The target is a bacterial PTS EIIA type-4 domain-containing protein.

Target sequence: MTGIVICHKSLAFDLIETASTILGHKEDLHGFSNEKITTEEAVTQIKSLIKTIGDPENVVFMVDLQGGNCWTIAKILTRSHSGYFVLSGVNLPMIFSFLTKKNQLSALDLIHTIEKDAHRGILLEP

Starting nanobody, numbered sequentially like the target: QVQLQESGGGLVQAGGSLRLSCAASGTIYKISRAGWYRQAPGKERELVAGISSGGSTNYADSVKSRFTISRDNAKNTVYLQMNSLKPEDTAVYYCAAIFERPAGRLYWGQGTQVTVSS

A model of the two together, with the target as the first chain:
């Protein structure tokens, strides 16, 4: 499974670097920013990124905001490819789950697990 | 600033060989993944060959067995050995690379022309 984080500004890169610093790796995880490019340009650039990665059968897009531009870019990419998935509301628990479980789970089990773990990482206290 | 510089293009007769080089500069980070793309006039840019950090390779069907991608991590350089060249291989060849940082950002070279005469 390959993960591509798509966010506004530098957020995707900062999330990945933070996770890498804590976990010691960022294998199969890539970032992309929609800054100063059109939706069409972003889709084209991400297609080139996917091909350069090795044209993986399965990709999960982890985006900042459901309904936002990064989400729209990801949805366009998934429309004609059954192996591509979108998760919105990306956070560190989602990325940690991806990095720690991607080699233990099938593609379908992984995407469901990382969605659940993203929610489990949000806890109101005391 | 990160730069990718292609070299080794030129004019060659059909059946000939060329070796393209793509040298990275302006960064302390190593190439994580790289690929060679080509664009013929009036056509879309297409991936020709790719290579991972671990050395695993992939090729377009049209170039399998004739082209070989390789890398030299010490020089932060990627190569494309092109053998048995055909007129159909005529294109501008572009290097593309992802470095270890920032994760997933794809950088492009300016391109080098390869022309195969019949």
């Amino acid at each position: 499974m390959t993960g591509i984080v798509i966010c506004h500004k530098s957020l995707a890169f900062d999330l990945i670097e933070t996770a890498s610093t804590i976990l010691g790796h960022k294998e199969d995880l890539h970032g992309f920013s929609n800054e100063k490019i059109t939706t069409e340009e972003a889709v084209t650039q991400i297609k080139s990124l996917i091909k350069t990665i090795g044209d993986p059968e399965n990709v999960v897009f982890m985006v900042d905001l459901q309904g936002g531009n990064c989400w729209t870019i990801a949805k366009i990419l998934t429309r004609s490819h059954s192996g591509y998935f979108v998760l919105s509301g990306v956070n560190l628990p989602m990325i940690f789950s991806f990095l720690t479980k991607k080699n233990q789970l099938s593609a379908l089990d992984l995407i469901h697990t990382i969605e659940k773990d993203a929610h489990r990482g949000i806890l109101l206290e005391p | 600033q990160v730069q990718l510089q292609e070299s080794g293009g030129g004019l060659v007769q059909a059946g000939g060989s060329l070796r393209l080089s793509c040298a990275a500069s302006g960064t302390i980070y190593k190439i994580s993944r790289a690929g060679w793309y080509r664009q013929a006039p009036g056509k879309e840019r297409e991936l020709v060959a790719g290579i991972s950090s671990g050395g695993s390779t992939n090729y377009a069907d049209s170039v399998k067995s004739r082209f070989t991608i390789s890398r030299d991590n010490a020089k932060n350089t990627v190569y494309l050995q092109m053998n048995s060249l055909k007129p159909e291989d005529t294109a501008v060849y572009y290097c593309a690379a992802i470095f270890e940082r920032p994760a997933g950002r794809l950088y492009w070279g300016q391109g080098t022309q390869v022309t195969v005469s019949s």

None of these binders has been made or tested, so every structure and binding effect is a prediction.

## Mutant 1

The binder receives tyrosine in place of Arg33 and phenylalanine in place of Ala34 in CDR1, plus lysine in place of Gly104 and arginine in place of Leu106 in CDR3. It ranks far lower than its parent, the starting design, and has no reliable pose. In the parent, Arg33 hydrogen-bonds to the backbone of target Ile53, and Leu106 rests against target Ser48 and Thr52. Lost contacts or added bulk could each be responsible.

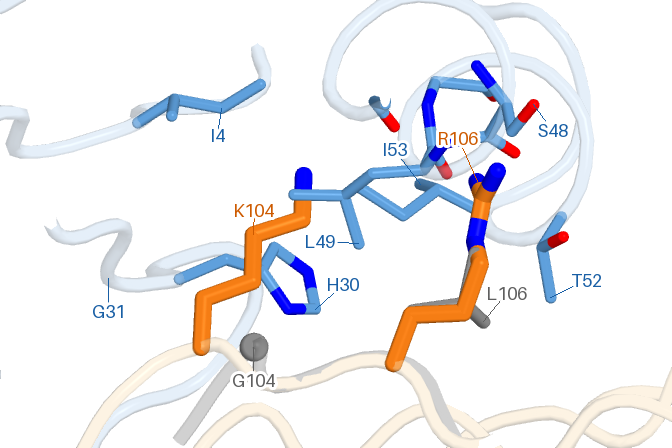
Arginine at 106 and lysine at 104, overlaid on the parent's pose near target His30, Ser48 and Thr52, with old side chains gray, new ones orange and target residues blue. Throughout, dashed lines are the polar contacts of just the one model drawn; the text counts only contacts that most of the models share.

## Mutant 2

Alanine in place of Gly35 in CDR1, with valine in place of Leu106, is predicted to be very harmful. No convincing complex emerges. Gly35 only grazes target Thr52, but even a methyl group may crowd it, while the shorter valine may not reach the surface that leucine covers.

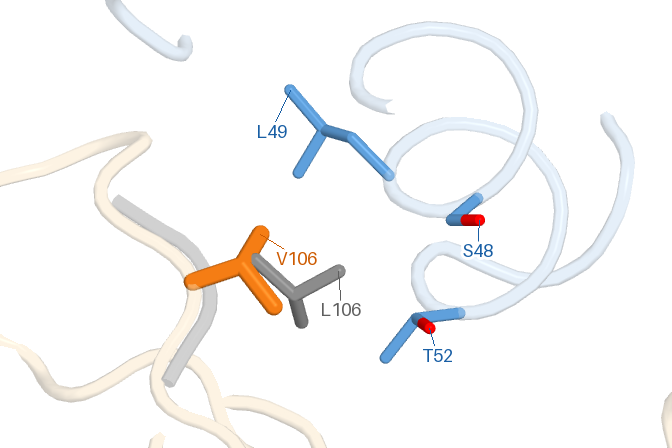
Valine in place of Leu106, overlaid on the parent's pose beside target Ser48, Leu49 and Thr52.

## Mutant 3

With isoleucine in place of Gly35 as the only replacement, predicted affinity decreases sharply. The binder finds no dependable pose. Glycine's light contact with target Thr52 probably marks a spot with little room for a side chain, although the nanobody's own fold may also need glycine here.

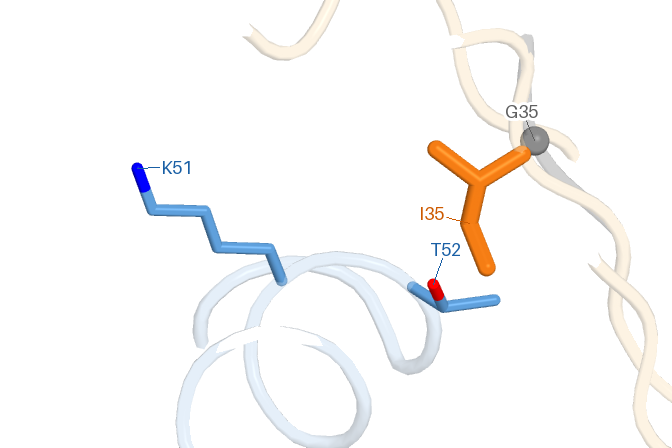
Isoleucine in place of Gly35, overlaid on the parent's pose near target Lys51 and Thr52.

## Mutant 4

This mutant combines alanine in place of Gly35, histidine in place of Arg101, lysine in place of Arg105 and tryptophan in place of Leu106. It ranks much lower, with its placement uncertain. In the parent's CDR3, Arg101 forms a salt bridge with target Glu17, and Arg105 lies against target Phe13. Histidine, shorter and mostly neutral, would replace that bridge poorly, but the other replacements may matter as much.

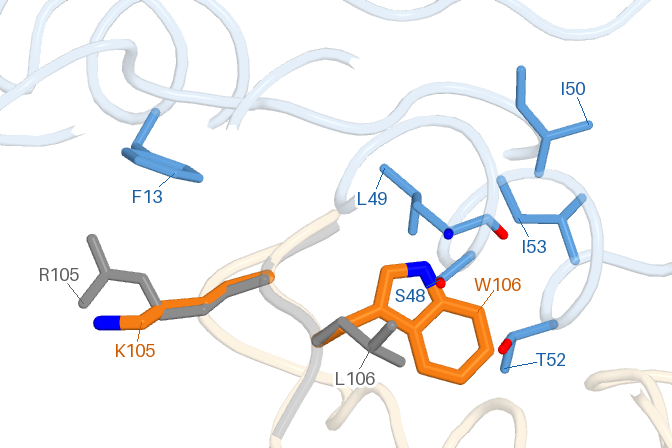
Tryptophan at 106 and lysine at 105, overlaid on the parent's pose near target Phe13, Ser48 and Thr52.

## Mutant 5

Methionine in place of Gly104 is predicted to be strongly harmful by itself. Glycine brushes target His30, Gly31 and Leu49, whereas the mutant has no credible pose. As with lysine earlier, a long side chain may not fit, or the loop may need a backbone shape that favors glycine.

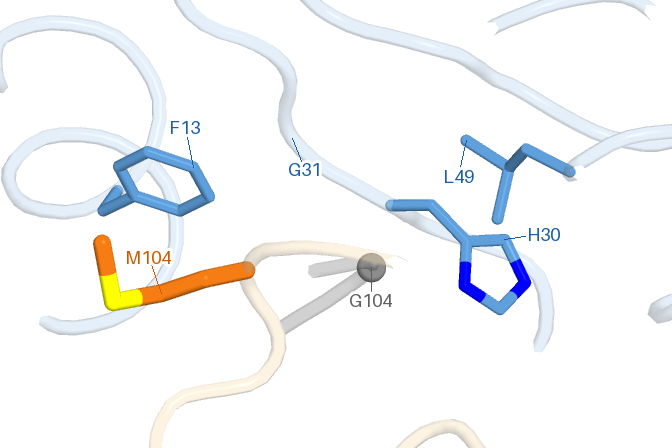
Methionine in place of Gly104, overlaid on the parent's pose near target Phe13, His30, Gly31 and Leu49.

## Mutant 6

Given valine in place of Arg33 and arginine in place of Leu106, the binder falls far below the parent in rank. It docks with no certainty. Valine cannot donate arginine's side-chain hydrogen bond to target Ile53, and position 106 brings a charge to a surface leucine had covered. Their effects cannot be separated.

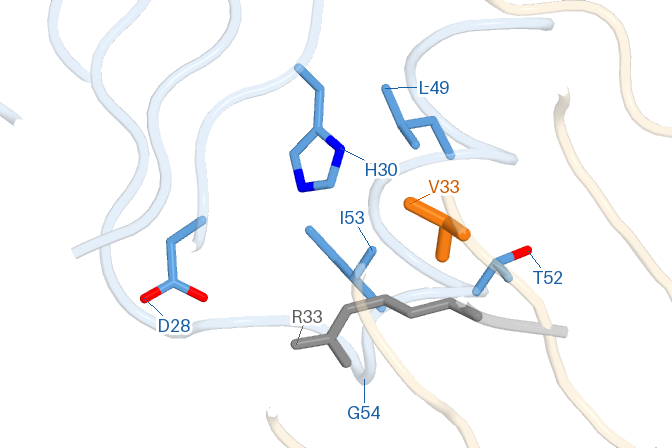
Valine in place of Arg33, with target His30, Thr52 and Ile53.

## Mutant 7

Methionine in place of Gly35 accompanies leucine in place of Arg101, arginine in place of Pro102 and serine in place of Ala103. Predicted affinity decreases greatly, and no pose is trustworthy. In the parent, Pro102 touches target Phe13, while Ala103 meets target Ile16 and Lys26 and pairs its backbone with target Gly31. Disturbing this tip may hurt, though filling position 35 could suffice.

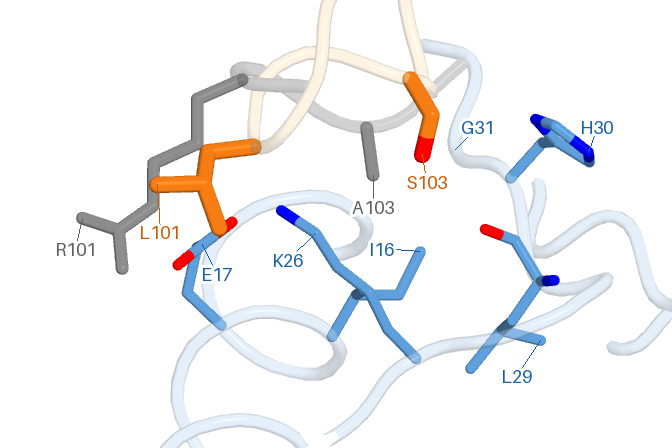
Serine at 103 and leucine at 101, overlaid on the parent's pose near target Ile16, Glu17 and Lys26.

## Mutant 8

Tryptophan in place of Arg33, paired with glutamine in place of Leu106, ranks much lower. The complex is again unresolved. A rigid double ring may fit poorly beside target Ile53, and polar glutamine may cover target Ser48 and Thr52 less well than leucine.

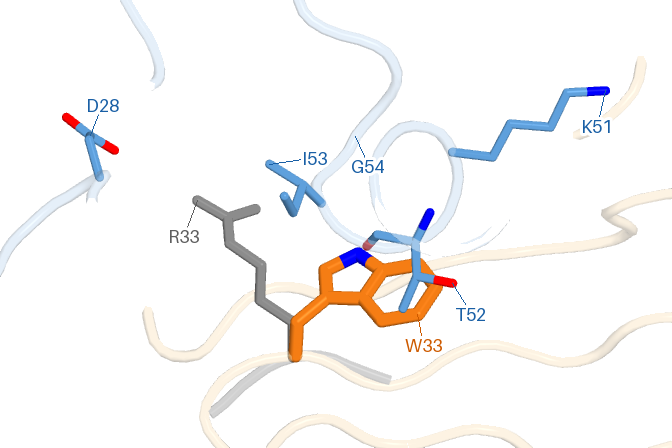
Tryptophan in place of Arg33, overlaid on the parent's pose near target Asp28, Thr52 and Ile53.

## Mutant 9

CDR2 takes arginine in place of Ser53 and histidine in place of Asn58, while CDR3 takes glycine in place of Pro102 and aspartate in place of Ala103. Predicted affinity increases, and this mutant becomes the parent.

The binder shifts on the target. Neither CDR2 position had a steady contact before. Now Arg53 just reaches target Lys26, and His58 lies against target Ile53 and Gly54, hydrogen-bonding to the backbones of Thr52 and Gly54. Gly102 retains only a faint contact with target Phe13, and the backbone at 103 pairs with target Ser33 instead of Gly31. The new CDR2 contacts plausibly help, but no replacement is tested alone.

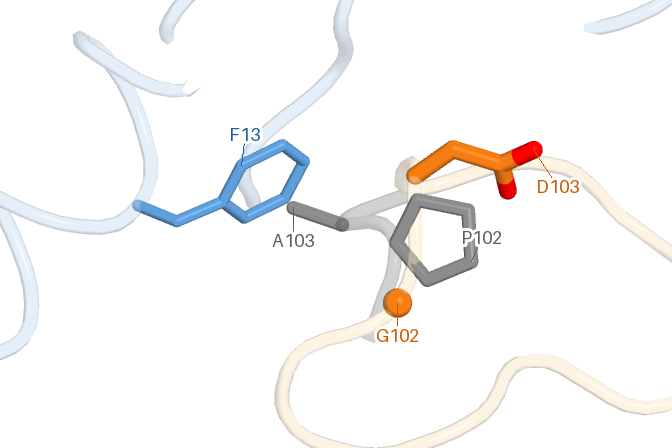
Aspartate at 103 and glycine at 102 near target Phe13, with the old binder overlaid on the new pose.

## Mutant 10

Proline in place of Leu106 is predicted to be very harmful. In the new parent, Leu106 touches target Ser48 and its backbone hydrogen-bonds to target Gln45. Proline lacks an amide hydrogen and constrains the chain, which may explain why no reliable pose remains.

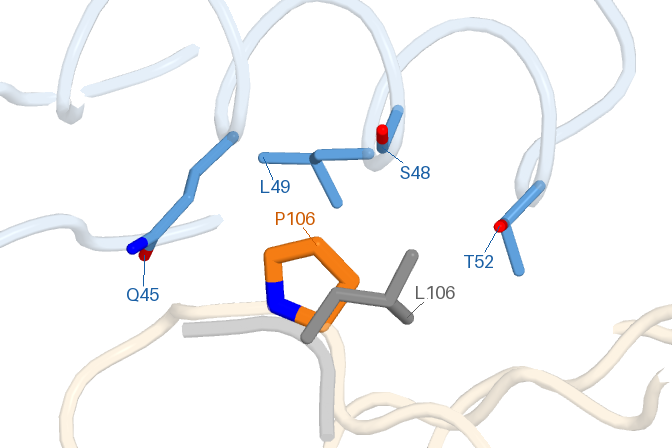
Proline in place of Leu106, with target Gln45, Ser48, Leu49 and Thr52.

## Mutant 11

With tyrosine in place of each of Arg33, Asp103 and Arg105, and serine in place of Gly102, the binder ranks far lower. Its position cannot be modelled with confidence. The parent's Arg33 lies against target His30 and Ile53, and its Arg105 against target Phe32, Ile37 and Gln45. One of the new rings may crowd the interface, but this mutant cannot show which.

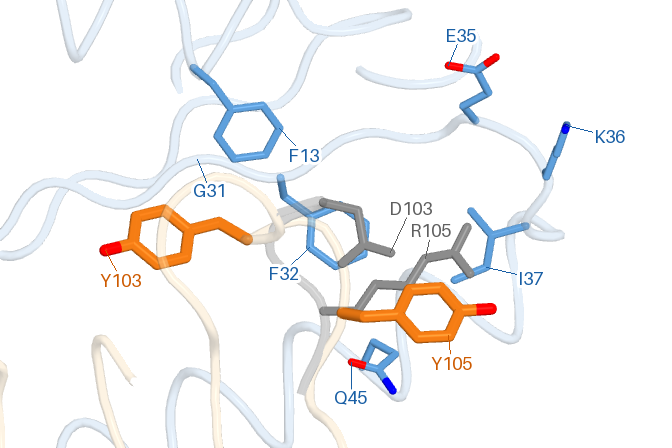
Tyrosines at 103 and 105, overlaid on the parent's pose near target Phe13, Phe32 and Ile37.

## Mutant 12

Here phenylalanine stands in place of both Arg53 and Ile98, arginine in place of Gly102 and asparagine in place of Arg105. Predicted affinity decreases steeply, leaving no convincing pose. Ile98, in CDR3, meets target Leu49, where a ring may be too large. Asparagine may also be too short to cover target Phe32 and Ile37.

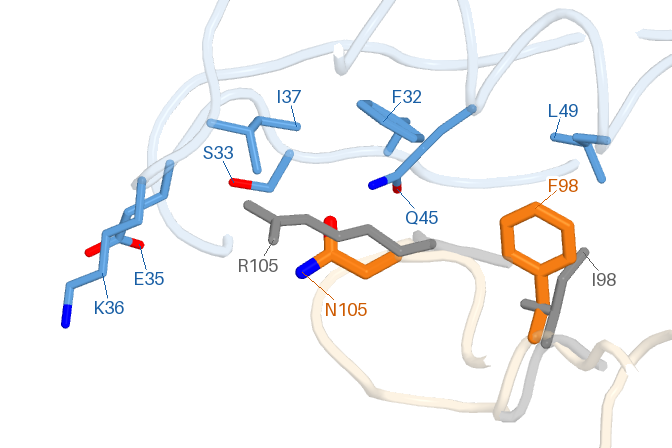
Asparagine at 105 and phenylalanine at 98, with target Phe32, Ile37, Gln45 and Leu49.

## Mutant 13

Tyrosine in place of Arg105, on its own, is predicted to be very helpful and is carried forward. Arginine lay against target Phe32, Ile37 and Gln45 and hydrogen-bonded to the backbone of target Glu35. Tyrosine covers target Phe32, Ser33 and Ile37 and bonds to the Ser33 backbone. Its ring probably suits this partly hydrophobic patch while still offering a polar group. The binder's Arg101 also regains its salt bridge with target Glu17. Mutant 11 contained the same tyrosine, so its companions there probably masked the benefit.

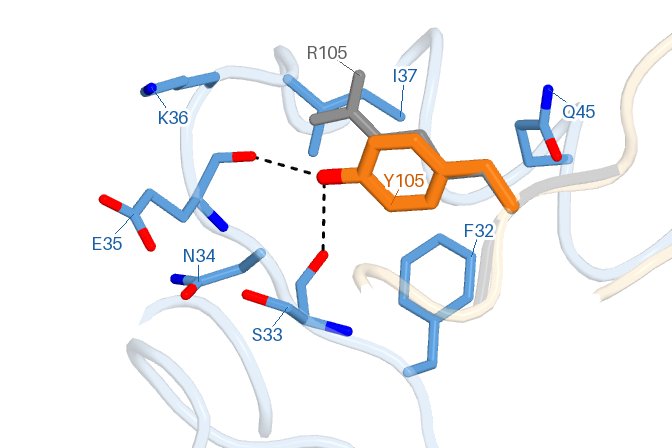
Tyrosine in place of Arg105, with target Phe32, Ser33, Glu35 and Ile37.

## Mutant 14

Threonine in place of Ile28 and histidine in place of Arg33, both in CDR1, give a mutant that ranks higher and becomes the parent. Position 28 makes no steady contact either way. His33 keeps the packing against target His30 and Ile53 but loses the backbone hydrogen bond to Ile53, so that bond appears dispensable. The binder's Arg53 gains a bond to the backbone of target Lys26. These contacts do not clearly explain the improvement.

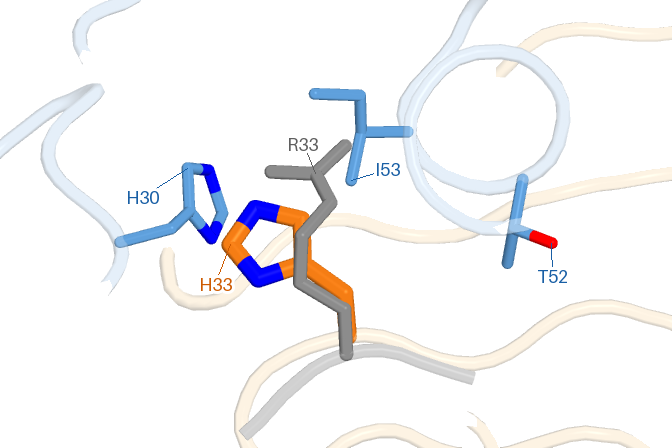
Histidine in place of Arg33, with target His30, Thr52 and Ile53.

## Mutant 15

Alanine in place of Thr57 in CDR2 is predicted to be harmless, leaving the rank about the same. Neither residue engages the target steadily, and the parent is kept.

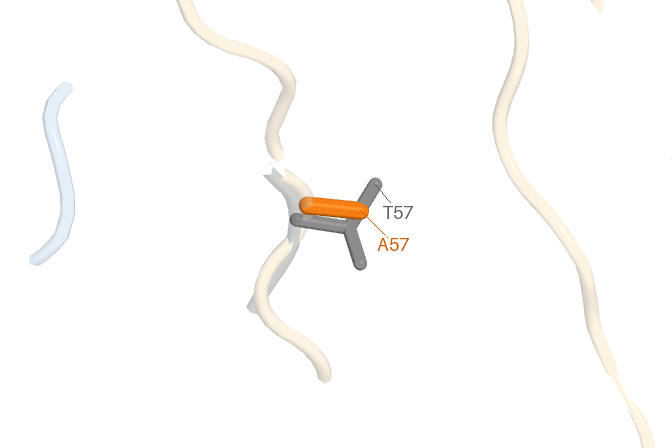
Alanine in place of Thr57, with no target residue near enough to draw.

## Mutant 16

With glycine in place of Arg101 and leucine in place of Gly102, predicted affinity decreases markedly. Arg101's salt bridge, made with target Asp14 in this parent, disappears, and the binder shifts. Both new residues hydrogen-bond through their backbones to target Lys26, but His33 leaves target His30 and Arg53 loses its bond to Lys26. The new bonds apparently do not compensate.

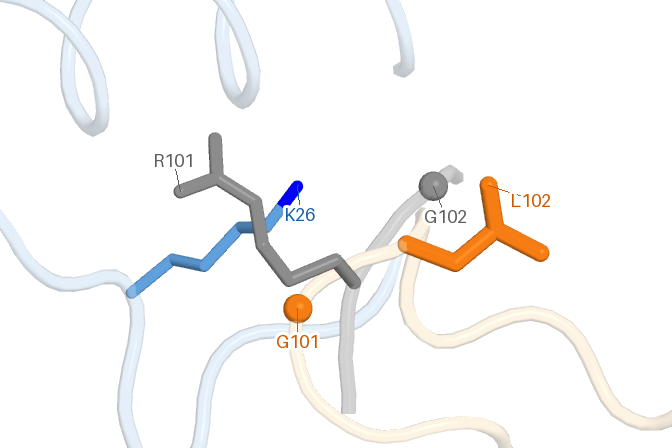
Glycine at 101 and leucine at 102 near target Lys26, with the old binder overlaid on the new pose.

## Mutant 17

Alanine in place of Thr57, leucine in place of Ile98, glycine in place of Arg101 and lysine in place of Asp103 together rank far lower. Leu98 still meets target Leu49, but the salt bridge to target Asp14 is gone. Lys103 touches target Phe13 instead of pairing with the backbone of target Ser33, and Tyr105 loses target Ile37. A loosened CDR3 is a likely cause.

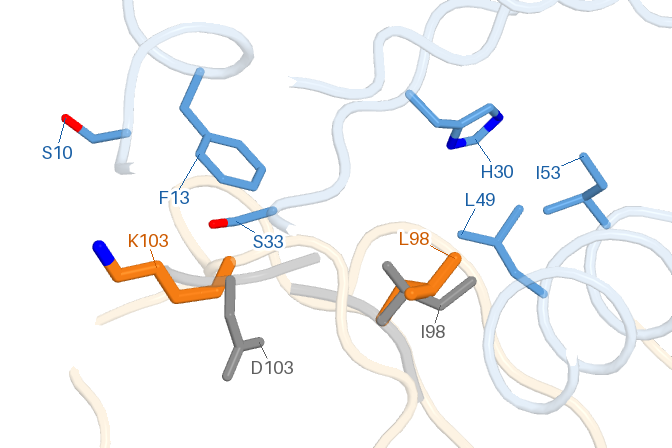
Lysine at 103 and leucine at 98, with target Phe13, Ser33 and Leu49.

## Mutant 18

The combination of serine in place of Asp103, glutamate in place of Gly104, phenylalanine in place of Tyr105 and glutamine in place of Leu106 is predicted to be strongly harmful. Ser103 loses the pairing with target Ser33, and Glu104 only grazes target Gly31. Phe105, lacking a hydroxyl, keeps target Phe32 and Gln45 but loses Ile37 and the parent's bonds to the Ser33 and Glu35 backbones. Gln106 trades packing for hydrogen bonds to target Ser48 and Thr52, apparently without offsetting these losses.

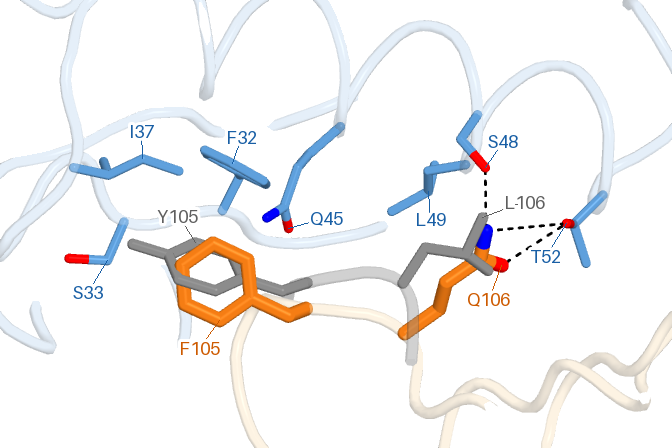
Phenylalanine at 105 and glutamine at 106, with target Phe32, Ile37, Ser48 and Thr52.

## What the target asks of a binder

Mutant 14 is the best design overall, ranking far above the start with a confidently modelled interface. Its acquired residues are Thr28, His33, Arg53, His58, Gly102, Asp103 and Tyr105.

Final sequence: QVQLQESGGGLVQAGGSLRLSCAASGTTYKISHAGWYRQAPGKERELVAGISRGGSTHYADSVKSRFTISRDNAKNTVYLQMNSLKPEDTAVYYCAAIFERGDGYLYWGQGTQVTVSS

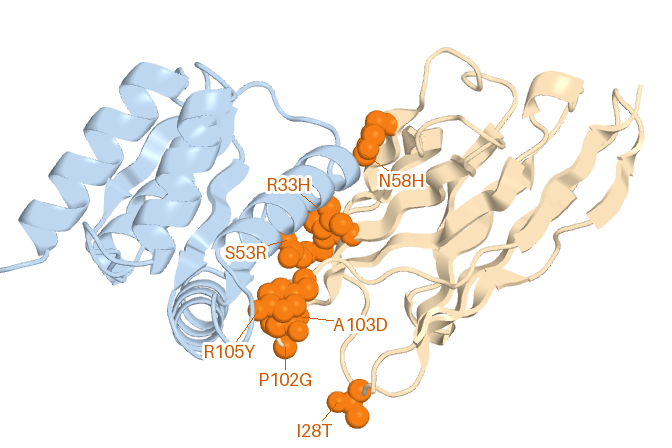
The final complex, with the target pale blue, the binder pale orange and side chains that differ from the start as orange spheres.

The predictions most clearly favor tyrosine at binder position 105, covering target Phe32 and Ile37 and bonding to nearby backbone. Along the target helix from Gln45 to Ile53, they favor aliphatic Ile98 and Leu106, with framework Leu47 against target Lys51 and Tyr37 bonding to target Thr52. Histidines at 33 and 58 suit the helix end, although each arrived with other replacements.

The favored polar contacts join binder Arg101 to target Asp14 or Glu17, binder Glu100 and Arg53 to target Lys26, and the Asp103 backbone to target Ser33. The predictions argue against bulky side chains at Gly35 or Gly104 and against proline at 106. Every mutant that gives up Arg101 or Leu106 also ranks far lower, though mostly in combinations that leave the individual cost uncertain.